Biochemist: Which surface does the nanobody cover on this target, a Pseudomonas protein with a bacteriophage CI repressor helix-turn-helix domain?

The target sequence is: MSTNLLSPVLTRLKLLMGCETDAELSRALAISPQTLSSWKVRDSIPYSICIAIARQHACSLDWLLLGEPVQHRNADKDDWERDMLERLRTLSADDRQAVLLLIQDKQRIQQLEQQLSALAKHLPDTISR

The starting nanobody is: EVQLVESGGGLVQAGGSLRLSCAASGSISDDSVKRWYRQAPGKQRELVASINGKGKGGYVDSVKGRFTISRDNAENTLYLQMNSLKPEDTAVYYCWDGFVTSPSLSYWGQGTQVTVSS

Predicted complex (target, then binder):
Amino acid sequence: MSTNLLSPVLTRLKLLMGCETDAELSRALAISPQTLSSWKVRDSIPYSICIAIARQHACSLDWLLLGEPVQHRNADKDDWERDMLERLRTLSADDRQAVLLLIQDKQRIQQLEQQLSALAKHLPDTISR
Amino acid sequence: EVQLVESGGGLVQAGGSLRLSCAASGSISDDSVKRWYRQAPGKQRELVASINGKGKGGYVDSVKGRFTISRDNAENTLYLQMNSLKPEDTAVYYCWDGFVTSPSLSYWGQGTQVTVSS
């Protein structure tokens, strides 16, 4: 059998998910074994699953689908940052200040949650929530 | 909360070896999958190697035969033995530990710099 399109993708999925068998992979992907078998019979790449896995597990979709080396990172992150900056520039000074205050509030909440988590790790189970 | 701390990075000449360690500060399941990632300047973070709860390691093609991943569950420590290092291996190396079906329950280390000079 010649190399099909799906087989290398399954190999990289197994590497990423720590799976040795198709049964393990189907469990890791939360699909039935019959679904995985159907992909193999049809040589069908599960693109939506690959997109989700690449996002959730910090790997390049190009690597996962094609085996290609990673690309320069700046396209996705820099585009998001440029878009955010451009949106802020269109706001009035008052509206920009309101957004900054919201960001500060969210950052403060994150900091307090981290502090509470660290504190709970060191306390006996006498302080319940 | 679990913290992962990498160590063992440094400057090494091409052809040399380094052994990276990743120590967990808290309890993580022995069944978890553990991974090494790396990020070179100007590039996206990429998977390097993974090891499952049974101790079976796997590698991306660019490091196969040169890198070996291993884990010591008794010490909550993950290792990456890097041999025959090349300048293109220069990167910050990160450990990852978690459950592949629930990646929001995973942890990242802060990274250790590996620099391979020609």

Structural biologist: It covers helix and loop residues from Leu15 to Ala28, a patch from His57 to Trp63, and the loop around Val70, using both CDRs and framework. Numbering is sequential along each chain and follows no antibody scheme. All structures and outcomes here are computed, with no laboratory measurement behind them.

Biochemist: What does N52Y/P103L do?

Structural biologist: It is expected to reduce affinity sharply. Asn52 in CDR2 hydrogen-bonds to the target's Gly18 backbone and Glu20, whereas tyrosine lies against Cys19, Arg27 and Ala28. In CDR3, Leu103 meets the target's Arg55 and Gln56 instead of Gln56 and His57. The nanobody shifts, and its framework loses contact with the target's Val70 and Gln71. Neither swap can be blamed alone.

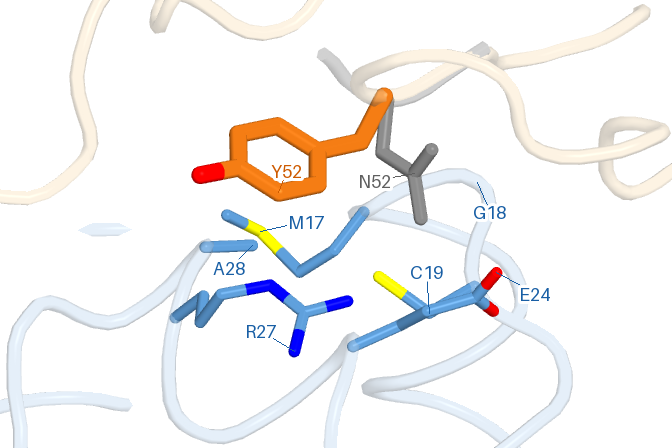
N52Y near the target's Gly18, Cys19, Arg27 and Ala28, with the old side chain gray, the new one orange and target residues blue. Only one of the repeated predictions is pictured each time, with dashes for its possible hydrogen bonds; the text counts only contacts that most of the models share.

Biochemist: And K54R?

Structural biologist: That swap is expected to enhance affinity, so this variant becomes the parent sequence. Both lysine and arginine at this CDR2 position form salt bridges with the target's Glu20 and Glu24. Arginine's broad guanidinium group may span the acidic pair more comfortably. The target's Gln71 also trades a backbone hydrogen bond with framework Gln44 for packing with Lys43.

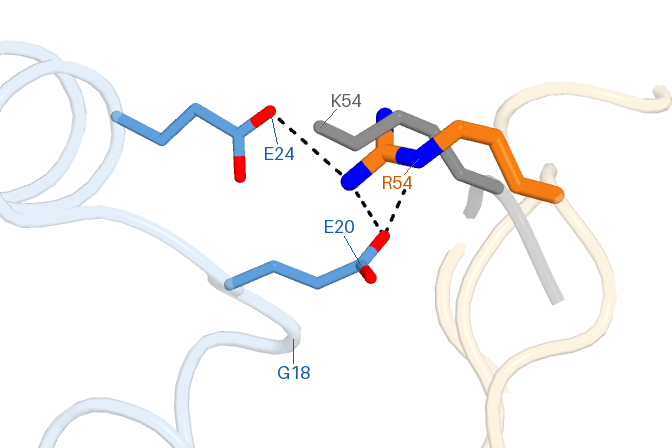
K54R beside the target's Glu20 and Glu24.

Biochemist: How does R54Y compare?

Structural biologist: Affinity is expected to fall steeply, and no reliable binding arrangement emerges. Tyrosine is uncharged, so it cannot replace the salt bridges to the target's glutamates.

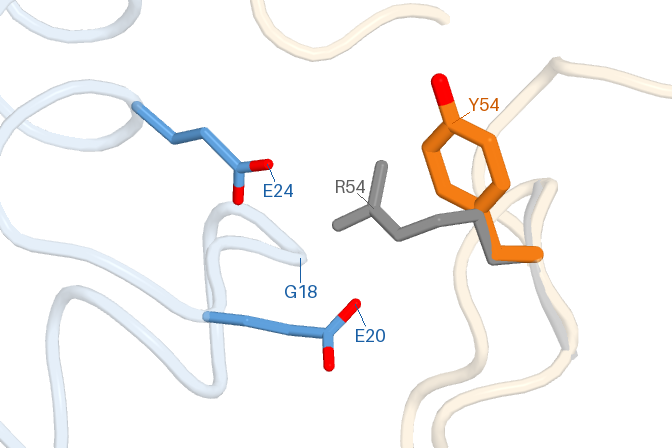
R54Y with the target's Gly18, Glu20 and Glu24.

Biochemist: What about R35D/V100L?

Structural biologist: The pair is expected to reduce affinity greatly. Arg35 in CDR1 packs against the target's Leu16 and His57, hydrogen-bonding to the Leu16 backbone and to His57. Val100 in CDR3 touches the target's Met17 and bonds through its backbone to His57. The variant cannot be placed with confidence. Short, acidic aspartate seems a poor substitute for arginine, though the larger leucine may contribute.

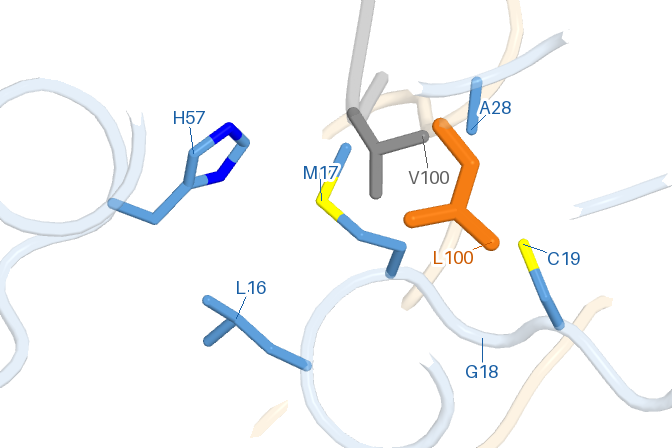
V100L near the target's Met17, Ala28 and His57.

Biochemist: How does R54N fare?

Structural biologist: A large drop in affinity is expected. Asparagine only grazes the target's Glu20, and both salt bridges disappear. Polarity without charge or reach appears insufficient here.

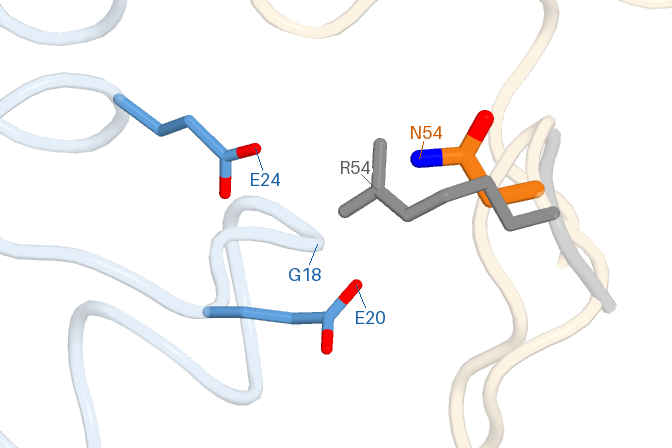
R54N alongside the target's Glu20 and Glu24.

Biochemist: And R35W/V100Q?

Structural biologist: Expected affinity is much lower, with no dependable model of the complex. Rigid tryptophan probably cannot copy arginine's hydrogen bonds to the target's Leu16 and His57, while glutamine puts a polar group where valine meets Met17. Either could be responsible.

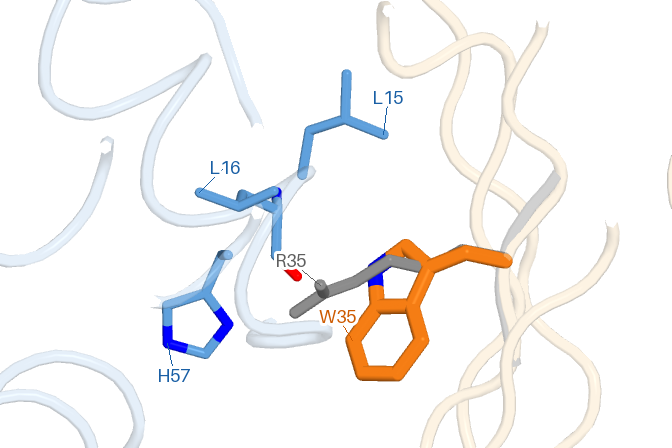
R35W near the target's Leu15, Leu16 and His57.

Biochemist: What happens with V33I/R54K?

Structural biologist: This combination is expected to reduce affinity substantially. Val33 in CDR1 rests on the target's Gly18, but isoleucine only brushes Met17 and Gly18. Lys54 bridges to Glu24 alone, and framework Lys43 loses the target's Gln71. Since lysine reaches both glutamates in the starting design, isoleucine may be disturbing the fit.

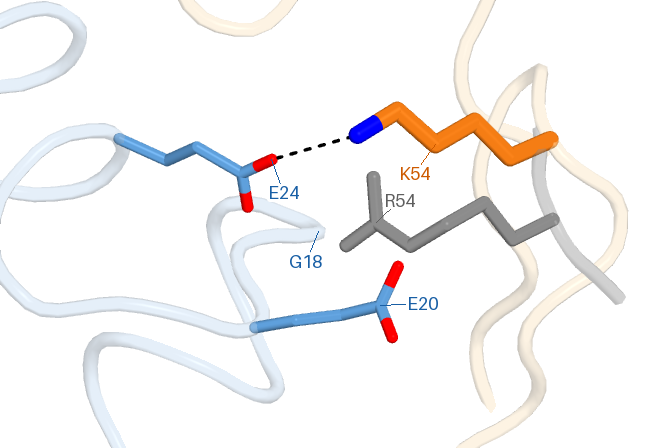
R54K with the target's Gly18, Glu20 and Glu24.

Biochemist: What does N52D/G58A give?

Structural biologist: A much weaker predicted affinity, and an uncertain placement. Aspartate cannot donate asparagine's side-chain hydrogen bonds and could repel the target's Glu20. Gly58 in CDR2 scarcely reaches the target's Leu15, though an added methyl group might crowd that spot.

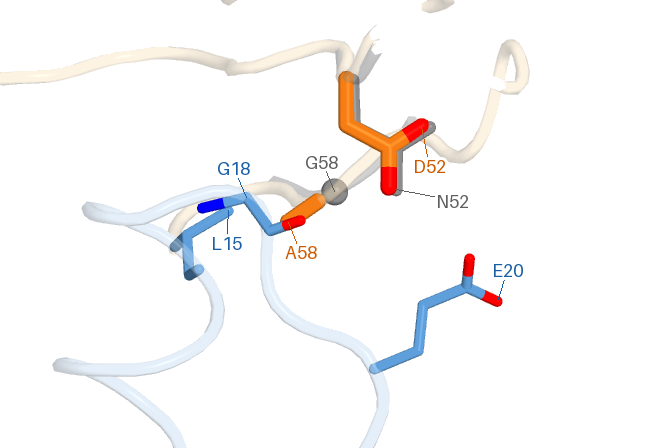
N52D/G58A near the target's Leu15, Gly18 and Glu20.

Biochemist: And R35K/G58S?

Structural biologist: These swaps are expected to reduce affinity markedly, leaving no trustworthy pose. Lysine keeps the charge but lacks arginine's forked hydrogen-bonding tip, which may matter at the target's Leu16 and His57. Serine's added bulk near Leu15 is another possible cause.

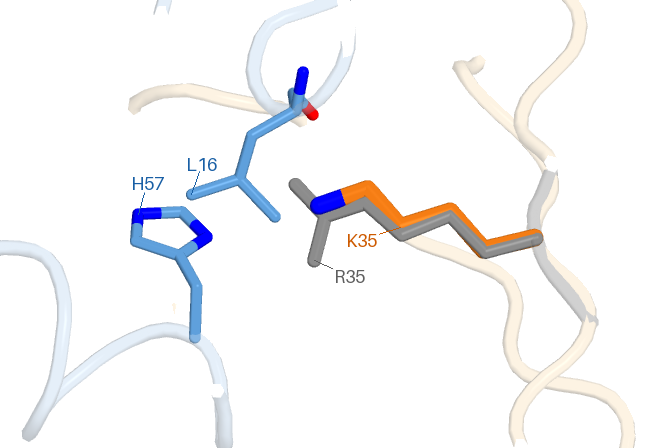
R35K beside the target's Leu16 and His57.

Biochemist: How about R54Y/Y107R?

Structural biologist: Predicted affinity drops a long way, and the complex is poorly defined. Tyr107 in CDR3 has no lasting contact with the target, and arginine there does not make up for losing the Arg54 salt bridges, a loss already costly on its own.

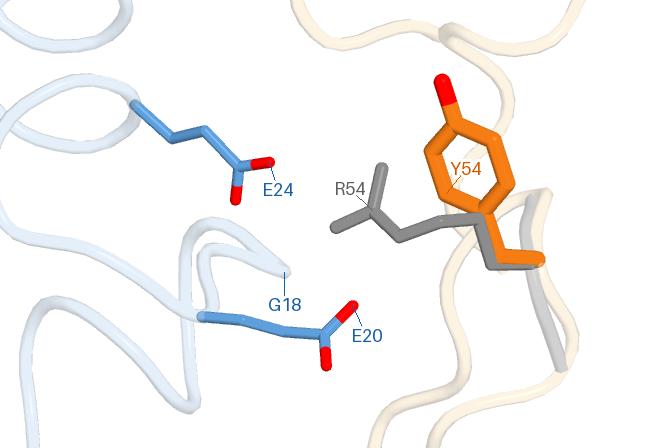
R54Y near the target's Glu20 and Glu24.

Biochemist: What comes of R54K/G57A?

Structural biologist: A severe reduction in affinity is expected, with no convincing arrangement. Lysine gives up arginine's apparent advantage at the target's glutamates, yet it permits a pose in the starting design. Gly57 in CDR2 makes no consistent target contact, so contacts cannot explain its role; alanine might restrict the loop's shape.

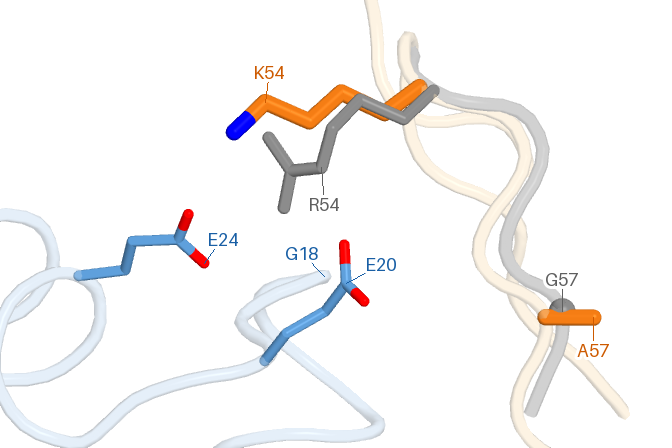
R54K/G57A with the target's Gly18, Glu20 and Glu24.

Biochemist: And N52L/R54N?

Structural biologist: Together they are expected to reduce affinity heavily, and the nanobody's position is unresolved. Leucine's side chain cannot hydrogen-bond to the target's Gly18 or Glu20, and asparagine cannot form salt bridges. R54N alone is already damaging, so leucine's share is unknown.

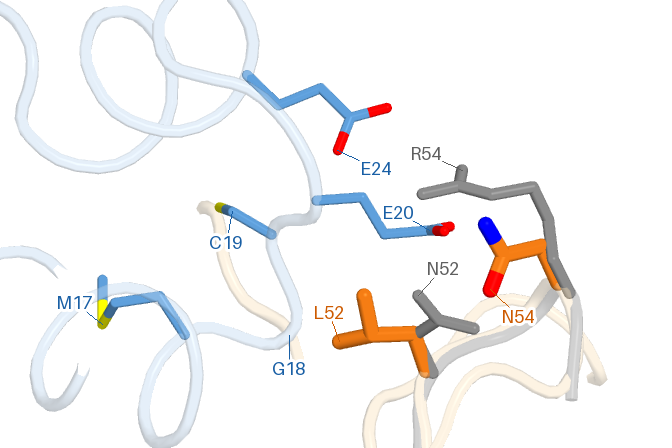
N52L/R54N near the target's Gly18, Glu20 and Glu24.

Biochemist: How does Y59N/P103H turn out?

Structural biologist: It is expected to enhance affinity, and both swaps enter the parent sequence. Position 59 in CDR2 only skims the target's Leu15 before and after. Proline at 103 leans on the target's Gln56 and His57; histidine keeps the Gln56 packing and hydrogen-bonds to its backbone, which proline cannot do. Framework Gln44 gains contact with the target's Ser60, while Val100 loses its bond to His57. The new bond may help, but neither swap is isolated.

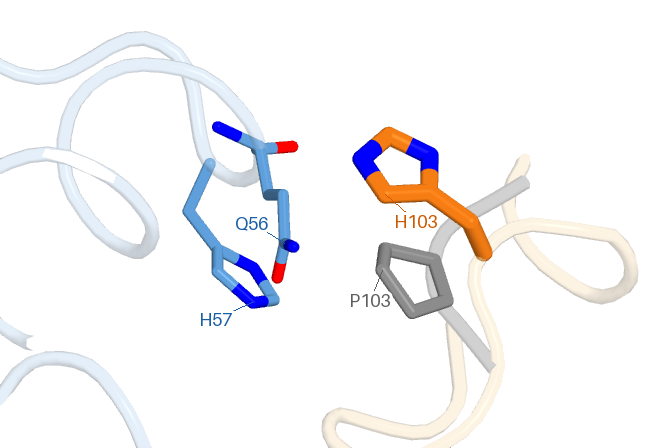
P103H beside the target's Gln56 and His57.

Biochemist: What about R35I?

Structural biologist: On its own, it is expected to reduce affinity drastically, and no credible pose remains. Isoleucine is shorter, uncharged and unable to form arginine's hydrogen bonds to the target's Leu16 backbone and His57. This suggests that hydrophobic packing alone is not enough here.

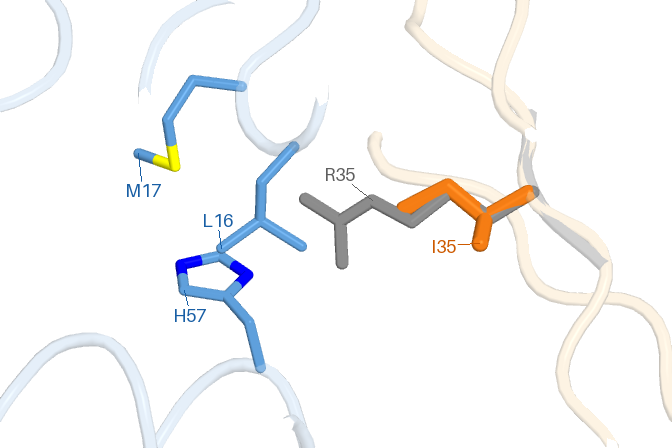
R35I near the target's Leu16, Met17 and His57.

Biochemist: And S50V?

Structural biologist: Enhanced affinity is expected, so valine joins the parent sequence. Ser50 in CDR2 touches the target's Leu15 and hydrogen-bonds to its backbone; valine keeps only the packing. A nonpolar partner for leucine may be worth more than that bond. The gain comes even though Val33 leaves the target's Gly18 and His103 loses its bond to Gln56.

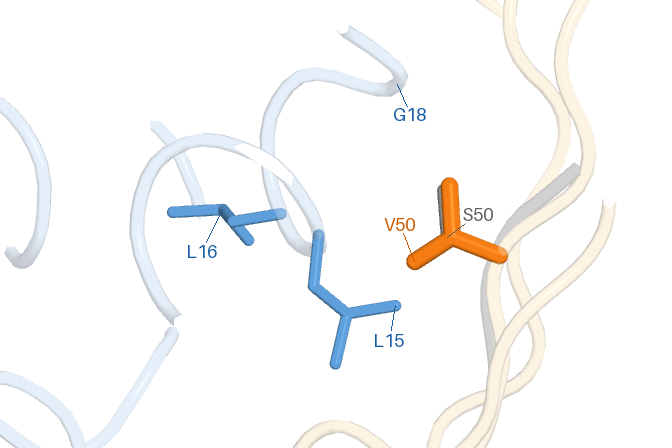
S50V with the target's Leu15, Leu16 and Gly18.

Biochemist: What does R54Y do in this parent sequence?

Structural biologist: It is expected to reduce affinity by a wide margin. The nanobody sits differently, with tyrosine lying against the target's Glu20. Ring packing seems a poor exchange for salt bridges to Glu20 and Glu24.

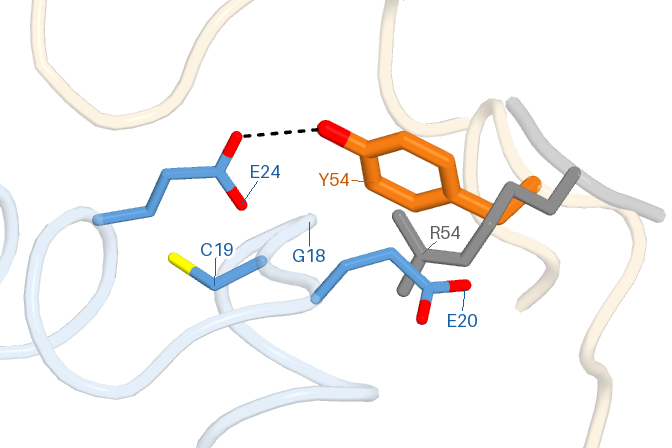
R54Y near the target's Cys19, Glu20 and Glu24.

Biochemist: Which design is best overall?

Structural biologist: The one carrying S50V/K54R/Y59N/P103H. It is expected to enhance affinity greatly over the start, and its interface is modelled with confidence.

Its sequence is: EVQLVESGGGLVQAGGSLRLSCAASGSISDDSVKRWYRQAPGKQRELVAVINGRGKGGNVDSVKGRFTISRDNAENTLYLQMNSLKPEDTAVYYCWDGFVTSHSLSYWGQGTQVTVSS

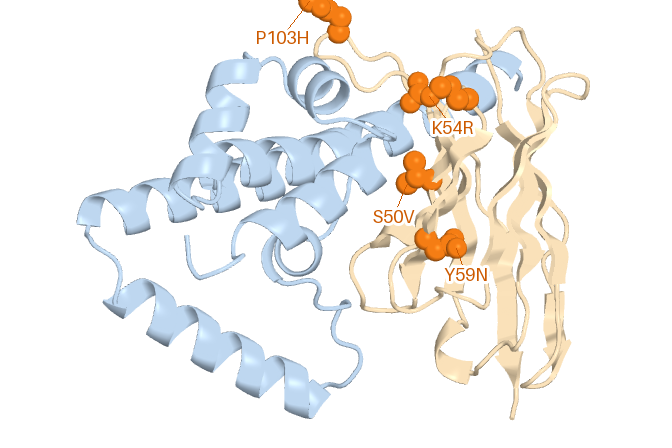
The whole final complex, with the target pale blue, the nanobody pale orange and side chains that differ from the start as orange spheres.

Biochemist: So what does this target want from a binder?

Structural biologist: The predictions favor arginine at 54, facing the target's Glu20 and Glu24, and arginine at 35, hydrogen-bonding to its Leu16 backbone and His57. They favor small, nonpolar valine at 50 against the target's Leu15. Asn52 supplies hydrogen bonds to the target's Gly18 and Glu20, and Val100 packs against Met17 and His57, though neither is varied alone. Asn59 and His103 help as a pair, for reasons the final contacts leave unclear.

The framework, unchanged throughout, also carries the interface: Leu47 and Val60 meet the target's hydrophobic Trp63, Tyr37 and Trp108 cover its Ala58, and Lys43 and Glu46 lie against its Val70. The predictions argue most directly against neutral side chains at 54 and against replacing Arg35, and, more tentatively, against enlarging the nanobody's Val33, Gly57 or Gly58.